# Stepwise substitutions in an antibody Fv against a MoaD/ThiS family protein

The target was a MoaD/ThiS family protein from Pseudomonadota: MSGTIELRAFMGLTDVFKERQWTNPTFFPLDQEVTGAELMAQLDIPMARVEVIFINRLAIAADDAVIQPGDRVALVPPGVPGPHRYLLGFKNRKD

The starting Fv, with heavy (HC) and light (LC) chains each numbered sequentially: VH: EVQLQQSGAELVRPGASVKLSCTTSGFTIIYFPIHWVKQRPEQGLEWIGRLKPFVNTIKYDPKFQGKATITVDTSSNTAYLHLSSLTSEDTAVYYCDGKRLFSTPRYWGPGTSVTVSS VL: DIVMTQSPSSLTVTTGEKVTMTCKSSQSLYYSARGKYKLTWYQQKPGQSPKLLIYWASTRASGVPDRFTGSGSGTDFTLSISGVQAEDLAVYYCQNDQYDPPTFGAGTKLELK

This is the structural model for those sequences.
């Protein structure tokens, strides 16, 4: 949807949504682009709790993410197995 | 268009409490982090605290801990500032201000004058 | 807490003059995600609430005349008004918008002769 984002949490991050009584997914207004860091800061989620952000099913490192109005966004904590870790270079980090 | 409306002037006795209101129109308060700011007569601006309704977190300046309590009623789009144990030091105009989540325009309410008089 | 120091405390000028006022923060207000400084300027006319004037140190808010210019980096910031007009009579405040608590400067009062 234009003017909003769909936000979803994976694994242990779902507990944050439960504590806040948010549905998963939940929706937020967004009328201009924001970085992953800006999103996490406004949502009071430490960047250390998010390794990857999926934007419209494409994996991006949380530090590099840019989110647009209308995006479908998924937050993924560190250590979740999957091909995104290879593609984004996390498997290069001291296996 | 987003606007902030604030409750009317208060004349109160020392030791009493007062509850000030700030209502958003044109945008839901859920996605509107609300700040409260104090300004004593002919003095500068002092930040009191901030409430983020959508994550229900509150932060206060330490000098207002125990003096100020910020709450919200999302069904009425209204935030509140409760001031307790009033003294002459609490005589001021109290502003609410904020901006929509992930937005840049900042809006200020018109202020509520509180006069603490014996 | 970040201390915000504004100078001068007051200025008296005639219409048409250029004025410059400064704001210094006790530590950098750099916001790396955008490469900007989160320094905000407000204008408060007599009897009114503050109005947003400049954000991110140098971006004018909607409806703010071109005569207002914000600049600076690191800890040192400047607000300039080219060709001061009568309606510019106000107190100007800077605010740290990068760190909690988002502290204000003490203000610079602009008066006309």
């Amino acid at each position: 949807m234009s003017g909003t984002i769909e936000l979803r949490a994976f694994m242990g991050l779902t507990d944050v949504f439960k504590e806040r009584q948010w549905t998963n997914p939940t929706f937020f207004p967004l009328d201009q682009e924001v970085t992953g860091a800006e999103l996490m800061a406004q949502l009071d989620i430490p960047m250390a709790r998010v390794e990857v952000i999926f934007i419209n099913r494409l994996a991006i490192a949380a530090d590099d993410a840019v989110i647009q109005p209308g995006d479908r966004v998924a937050l993924v904590p560190p250590g979740v197995p999957g091909p995104h870790r290879y593609l984004l270079g996390f498997k290069n980090r001291k296996d | 268009e987003v606007q902030l409306q604030q409750s009317g002037a208060e004349l109160v006795r020392p030791g009493a409490s007062v509850k000030l209101s700030c209502t958003t129109s044109g945008f839901t308060i859920i996605y509107f982090p609300i700040h409260w700011v104090k300004q004593r007569p002919e003095q500068g601006l002092e930040w009191i605290g901030r409430l983020k309704p959508f994550v229900n977190t509150i932060k206060y300046d330490p000098k207002f801990q125990g003096k100020a309590t910020i709450t919200v009623d999302t069904s009425s789009n209204t935030a509140y500032l409760h001031l307790s144990s009033l003294t002459s030091e609490d005589t001021a105009v109290y502003y609410c201000d904020g901006k929509r989540l992930f937005s840049t325009p900042r809006y200020w309410g018109p202020g509520t004058s509180v006069t603490v008089s014996s | 807490d970040i201390v915000m120091t504004q100078s001068p405390s007051s200025l008296t000028v005639t219409t048409g003059e250029k004025v410059t006022m400064t704001c210094k923060s006790s530590q950098s207000l750099y916001y790396s995600a955008r490469g900007k400084y989160k320094l905000t300027w407000y204008q408060q006319k007599p009897g009114q609430s503050p109005k947003l004037l400049i954000y991110w140190a140098s971006t004018r808010a909607s409806g703010v005349p071109d005569r207002f210019t914000g600049s600076g980096s690191g800890t040192d910031f400047t607000l300039s008004i080219s060709g001061v007009q009568a309606e510019d009579l106000a107190v100007y405040y800077c605010q740290n918008d990068q760190y909690d608590p988002p502290t204000f400067g003490a203000g610079t009062k602009l008066e006309l002769k």

All structures and binding effects were computed rather than measured.

## Step 1: HC F27Y and F102N

HC F27Y and F102N were evaluated together, and the verdict was a large predicted loss. HC F27 had only grazed target P29, whereas HC F102, in CDR-H3, had packed against target L30, V34, L39 and Q42. The variant could not be placed reliably. A small, polar asparagine probably suited that largely hydrophobic patch poorly.

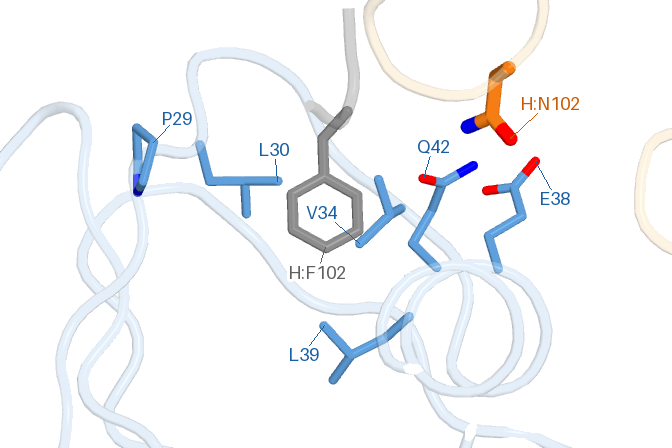
HC F102N overlaid on the parent pose near target L30, V34 and L39, with the old side chain gray, the new one orange and target residues blue. The close-ups each come from a single predicted structure, whose polar contacts are dashed; a bond that most other predictions lack is treated as absent in the text.

## Step 2: HC Y31P and LC Y31S

Of the parent sequence and the HC Y31P/LC Y31S variant, the parent was predicted to bind far better. HC Y31 had hydrogen-bonded to the target's F27 backbone and lain against F28 and P29, while LC Y31 had both packed and hydrogen-bonded with target E38. No dependable pose emerged, perhaps because two large rings had gone at once.

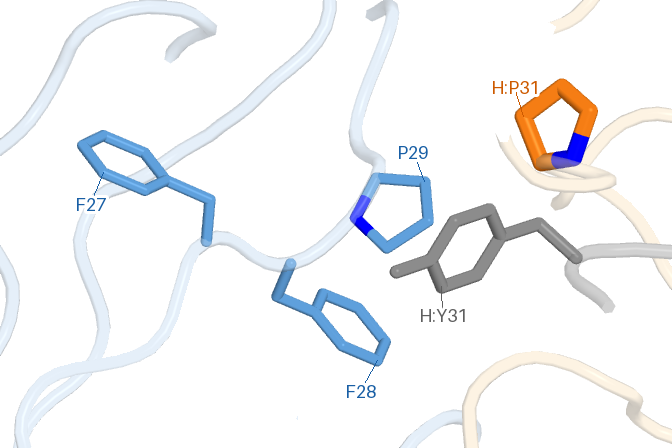
HC Y31P beside target F27, F28 and P29.

## Step 3: HC L101N and S103Y

Following HC L101N and S103Y, the Fv was predicted to bind much more weakly. HC L101 had rested on target F28 and Q42, and HC S103 had just reached target D31. The variant's binding mode was unresolved, but lost hydrophobic surface or added bulk could have disturbed the neighboring HC F102.

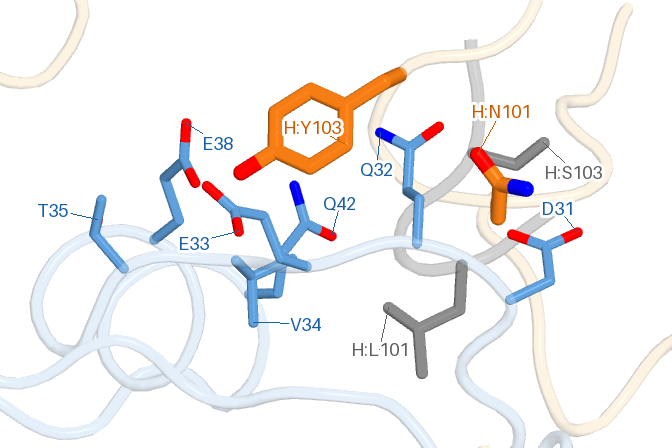
HC L101N and S103Y overlaid on the parent pose near target D31, Q32 and Q42.

## Step 4: HC Y31F, K52I and F54M

Due to HC Y31F, K52I and F54M, the modelled interaction was severely undermined, leaving no credible pose. HC Y31 lost its hydroxyl, and HC F54 lost the ring that had met target Q42 and L43. HC K52, in CDR-H2, had formed a salt bridge with target D44 and hydrogen bonds to the A41 and Q42 backbone. Isoleucine could supply neither, making it a plausible culprit.

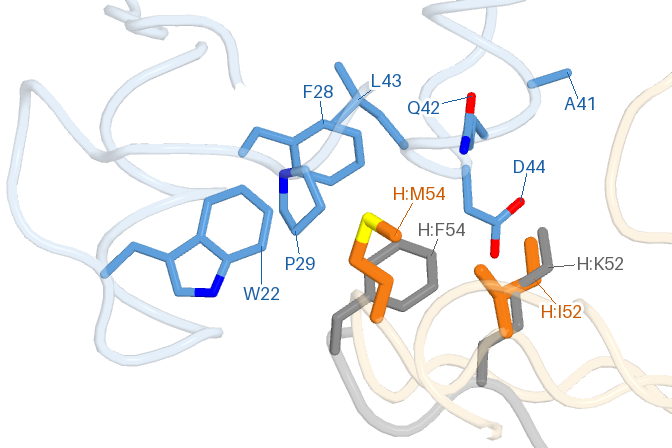
HC F54M and K52I with target W22, A41, Q42, L43 and D44.

## Step 5: HC F54Y and LC R34T

For the HC F54Y/LC R34T variant, predicted binding deteriorated sharply, and its position on the target was uncertain. LC R34, in CDR-L1, had paired with target E38 and hydrogen-bonded to the E33 backbone. Threonine was uncharged and probably too short to substitute, although the added hydroxyl at HC 54 may also have hurt.

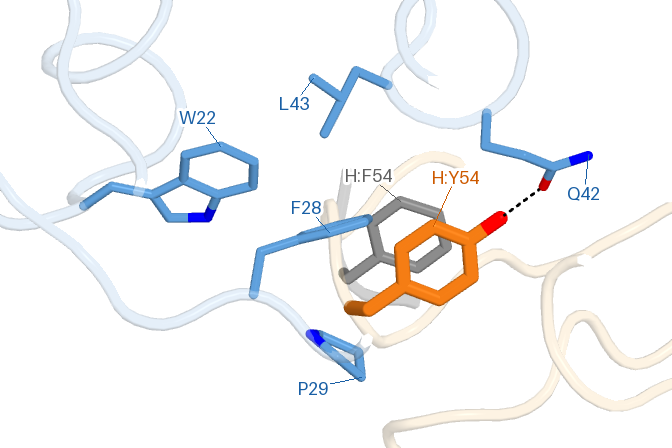
HC F54Y near target W22, Q42 and L43.

## Step 6: HC V55Y and F102Q

Judged against the parent sequence, the HC V55Y/F102Q variant's predicted hold was far looser, with no trustworthy pose. HC V55 had nestled against target R20, W22 and L43, where tyrosine may have been too bulky. Glutamine at HC 102 again offered a polar amide to a hydrophobic patch.

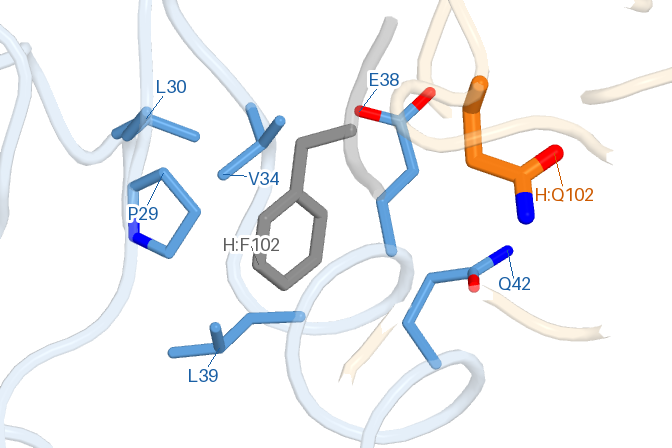
HC F102Q overlaid on the parent pose near target L30, V34 and L39.

## Step 7: HC V55M, HC N56R and LC Q98F

HC V55M, HC N56R and LC Q98F were assessed together, and the verdict was a predicted gain. HC M55 kept valine's packing partners and added a hydrogen bond from its backbone to target R20. HC N56 had made no lasting contact, but the longer arginine packed against target R20 and Q21 and hydrogen-bonded to both. Nearby, HC F54 shifted its packing from target Q42 and L43 to W22.

LC 98 stayed out of contact, so the extended CDR-H2 footprint was the likelier cause. All three substitutions entered the parent sequence.

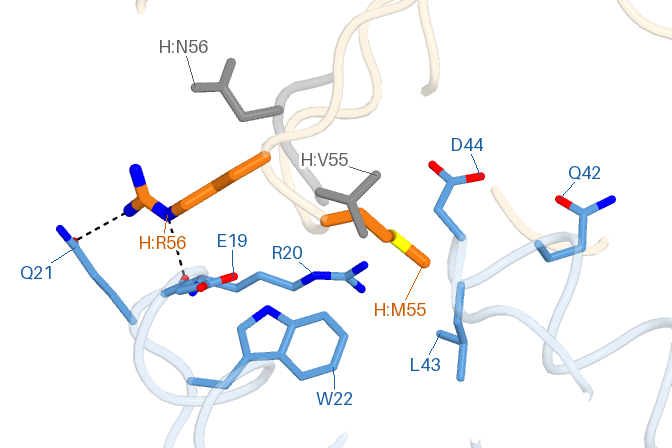
HC V55M and N56R with target R20, Q21, W22 and L43.

## Step 8: HC T28P and LC Y31F

Of the parent sequence and the HC T28P/LC Y31F variant, the variant was the better predicted binder. By now LC Y31 only packed on target E38, so its hydroxyl seemed dispensable, and phenylalanine covered both A37 and E38 on that helix. LC A33 also reached target T35, and HC F102 gained a backbone hydrogen bond to target Q42, although CDR-H2 gave up some contacts.

HC 28 did not engage the target in either form, though proline may have stiffened CDR-H1. Both substitutions were carried forward.

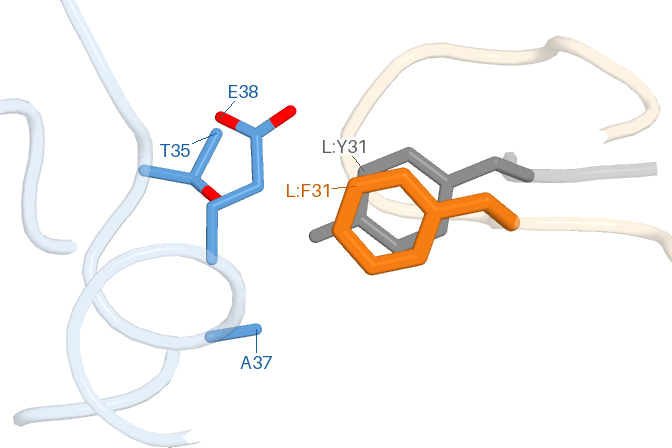
LC Y31F beside target T35, A37 and E38.

## Step 9: HC M55I and L101M

Following HC M55I and L101M, predicted binding was much weaker. Locally, both looked productive: HC I55 added target D44 to its partners, and HC M101 reached target F28, P29 and Q42, where leucine had by then only brushed Q42. However, HC Y31 lost its hold on target F27 and F28, and HC F102 its hydrogen bond to Q42. The new packing may have come at the expense of the overall fit.

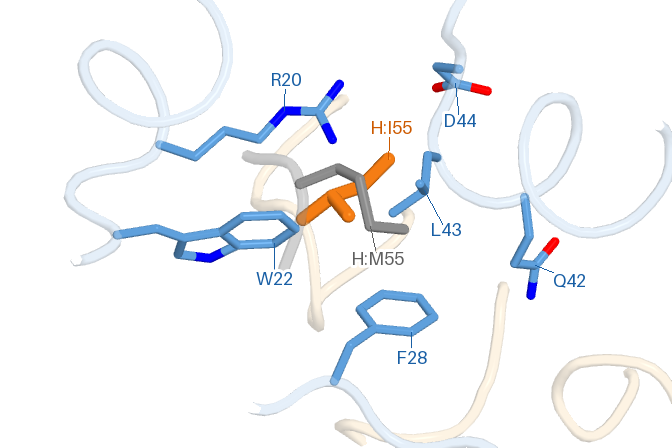
HC M55I with target R20, W22, L43 and D44.

## Step 10: HC Y31F, F54Y and R100S

Due to HC Y31F, F54Y and R100S, the computed interaction was greatly weakened. HC Y54 gained hydrogen bonds to target T26 and the F27 backbone, but HC F31 retained only target P29, and HC S100 lost the salt bridge to target D31. HC F102 also withdrew from target F28 and L39, suggesting that new polar contacts could not offset a poorly seated CDR-H3.

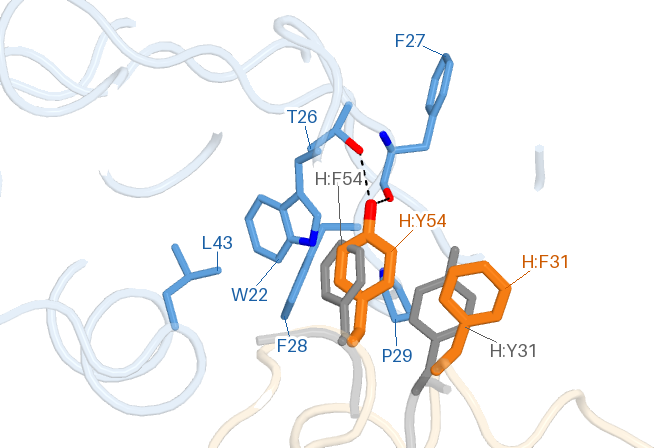
HC F54Y and Y31F near target W22, T26, F27 and P29.

## Step 11: HC Y31R and S103L

For the HC Y31R/S103L variant, predicted binding fell steeply. HC R31 stayed on target P29 but left F27 and F28, hydrogen-bonding to the G3 backbone instead. HC L103 packed on target Q32, which serine had scarcely reached. Meanwhile, HC F102 lost target L39 and L43, possibly displaced by its larger neighbor.

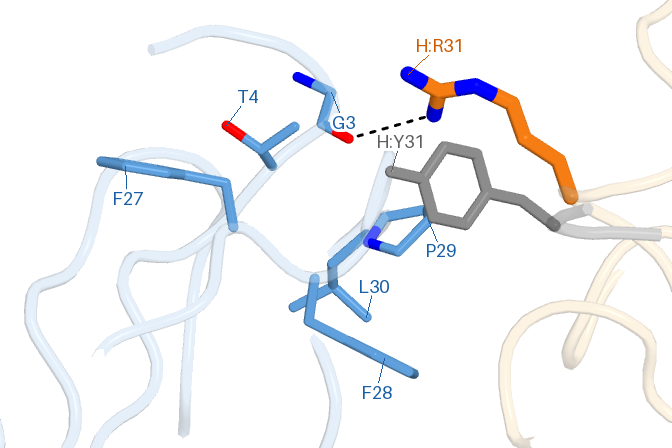
HC Y31R with target G3, F27, F28 and P29.

## Step 12: HC M55L and R56K

Judged against the parent sequence, the HC M55L/R56K variant's modelled grip was looser. HC L55 still touched target W22 and L43, but exchanged R20 for F28 and D44. HC K56 kept none of arginine's contacts with target R20 and Q21. The pose shifted, and HC K52 lost its bond to the target's Q42 backbone. Positive charge alone apparently could not replace arginine's broad, hydrogen-bonding guanidinium group.

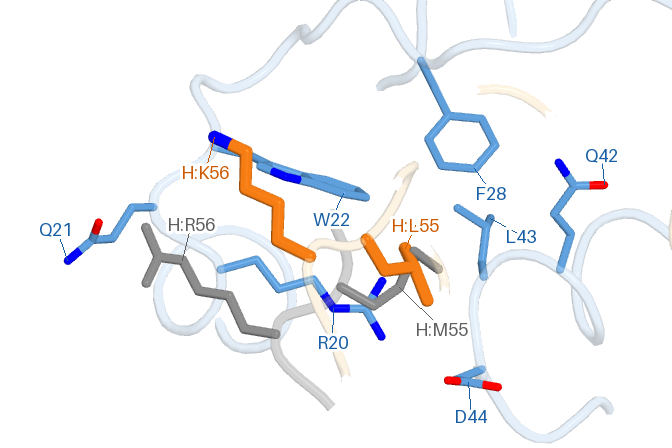
HC M55L and R56K near target R20, Q21, W22 and L43.

## Step 13: HC F54M and M55L

HC F54M and M55L were tested together, and the verdict was a large predicted loss. HC F54 had packed on target W22 and F28, and HC M55 on target R20, W22 and L43. No convincing complex was obtained, so the cause remained unclear, although both residues lying against W22 had changed at once.

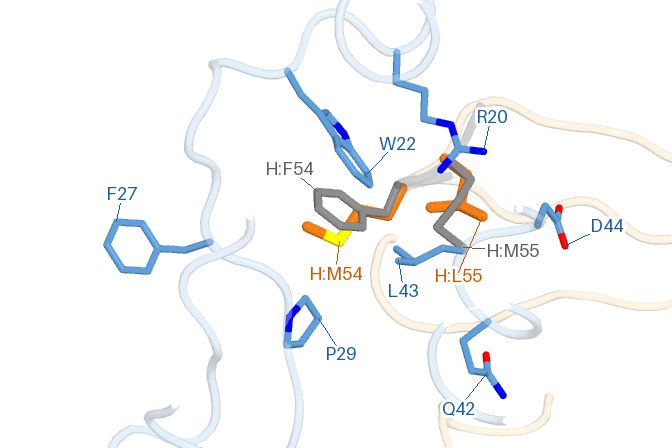
HC M55L and F54M near target R20, W22 and L43.

## Step 14: HC F54V and F102L

Of the parent sequence and the HC F54V/F102L variant, the parent was by far the stronger predicted binder. HC F102 had spanned target F28, L30, V34, L39, Q42 and L43. Both replacements were hydrophobic, yet no reliable pose was found. Leucine may have underfilled that patch, and valine may have fallen short of target W22 and F28.

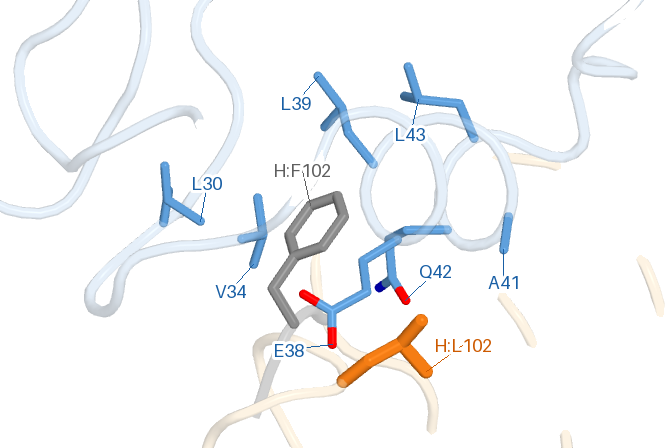
HC F102L with target L30, V34, L39, Q42 and L43.

## Step 15: HC L101N and LC F31N

Following HC L101N and LC F31N, the Fv was expected to bind far more weakly. Both asparagines found hydrogen bonds, HC N101 to target D31 and LC N31 to target E38. However, the LC ring's packing on target A37 and E38 vanished, and HC F102 slipped off target F28 and L30. Exposed hydrogen bonds compete with water and probably repaid little of the lost packing.

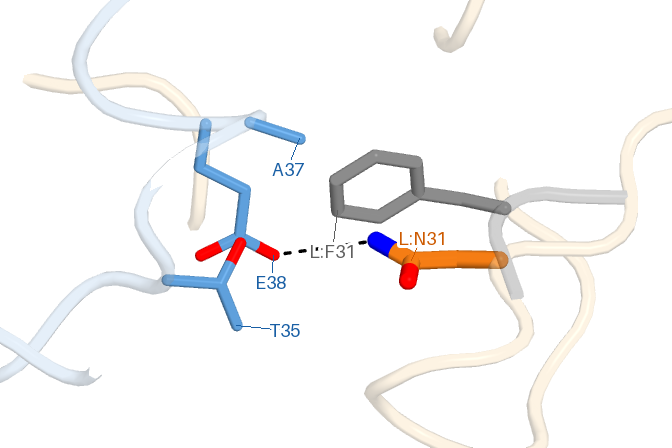
LC F31N beside target T35, A37 and E38.

## Step 16: HC Y31L and R100K

Due to HC Y31L and R100K, the predicted interaction was reinforced. HC L31 kept only the packing on target P29, and HC K100 lost the salt bridge to target D31, so these positions did not explain the gain. HC F102 also lost target L43 and its hydrogen bond to Q42.

CDR-H2 may have settled more favorably: HC K52 regained its bond to the target's A41 backbone, HC M55 regained its bond to R20, and HC F54 reached P29. Both substitutions joined the parent sequence.

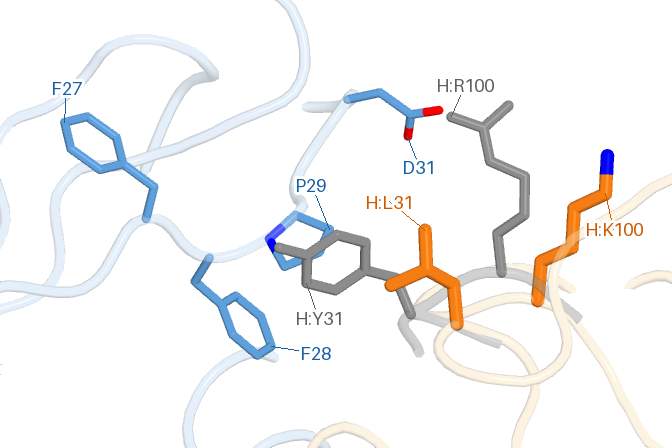
HC Y31L and R100K with target F27, F28, P29 and D31.

## Step 17: HC F54M and K99S

For the HC F54M/K99S variant, predicted binding persisted essentially unchanged. HC M54 lost the ring's packing on target W22, but kept the backbone hydrogen bond to it and the contacts with F28 and P29. HC 99 made no stable contact either way. A ring at HC 54 thus seemed optional here, suggesting that the losses in steps 4 and 13 depended on the accompanying substitutions or the earlier background. The parent sequence was retained.

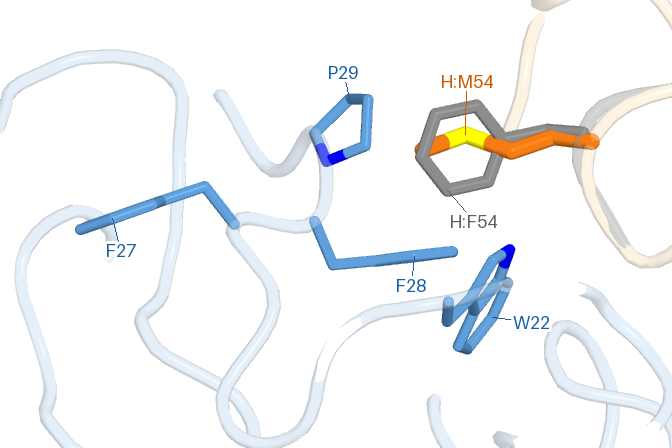
HC F54M with target W22, F28 and P29.

## The resulting Fv

The best design came from step 16, combining HC T28P, Y31L, V55M, N56R and R100K with LC Y31F and Q98F. It had a confidently modelled interface and was predicted to bind far better than the starting Fv.

Its sequence was: VH: EVQLQQSGAELVRPGASVKLSCTTSGFPIILFPIHWVKQRPEQGLEWIGRLKPFMRTIKYDPKFQGKATITVDTSSNTAYLHLSSLTSEDTAVYYCDGKKLFSTPRYWGPGTSVTVSS VL: DIVMTQSPSSLTVTTGEKVTMTCKSSQSLYFSARGKYKLTWYQQKPGQSPKLLIYWASTRASGVPDRFTGSGSGTDFTLSISGVQAEDLAVYYCQNDFYDPPTFGAGTKLELK

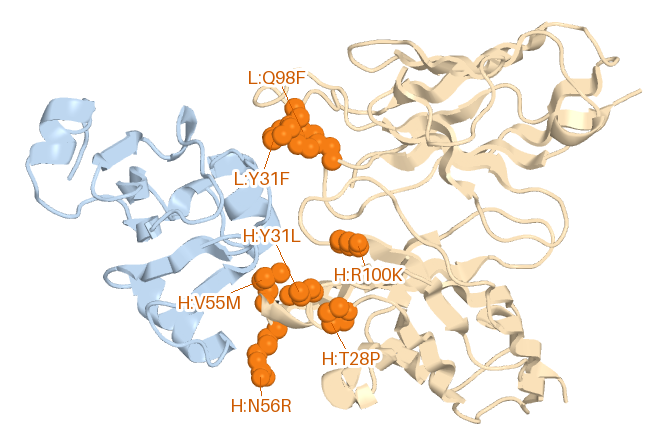
The final complex, with the target pale blue, the Fv pale orange and side chains that differ from the start as orange spheres.

## What the predictions favored

Because substitutions always came in groups, each positional preference remained an inference. The predictions favored phenylalanine at HC 102, seated against target F28, L30, V34, L39 and Q42, with leucine beside it at HC 101. In CDR-H2, they favored lysine at HC 52 for target D44 and the nearby backbone, a large nonpolar residue at HC 54, methionine at HC 55 against target R20, W22 and L43, and arginine at HC 56 for target R20 and Q21. In CDR-L1, phenylalanine at LC 31 and arginine at LC 34 together held target E38.

Leucine sufficed at HC 31 against target P29, and the salt bridge to target D31 was dispensable. Changes to avoid included smaller or polar residues at HC 102, bulk at HC 103, removing the charge at HC 52 or LC 34, and trading hydrophobic packing for exposed hydrogen bonds.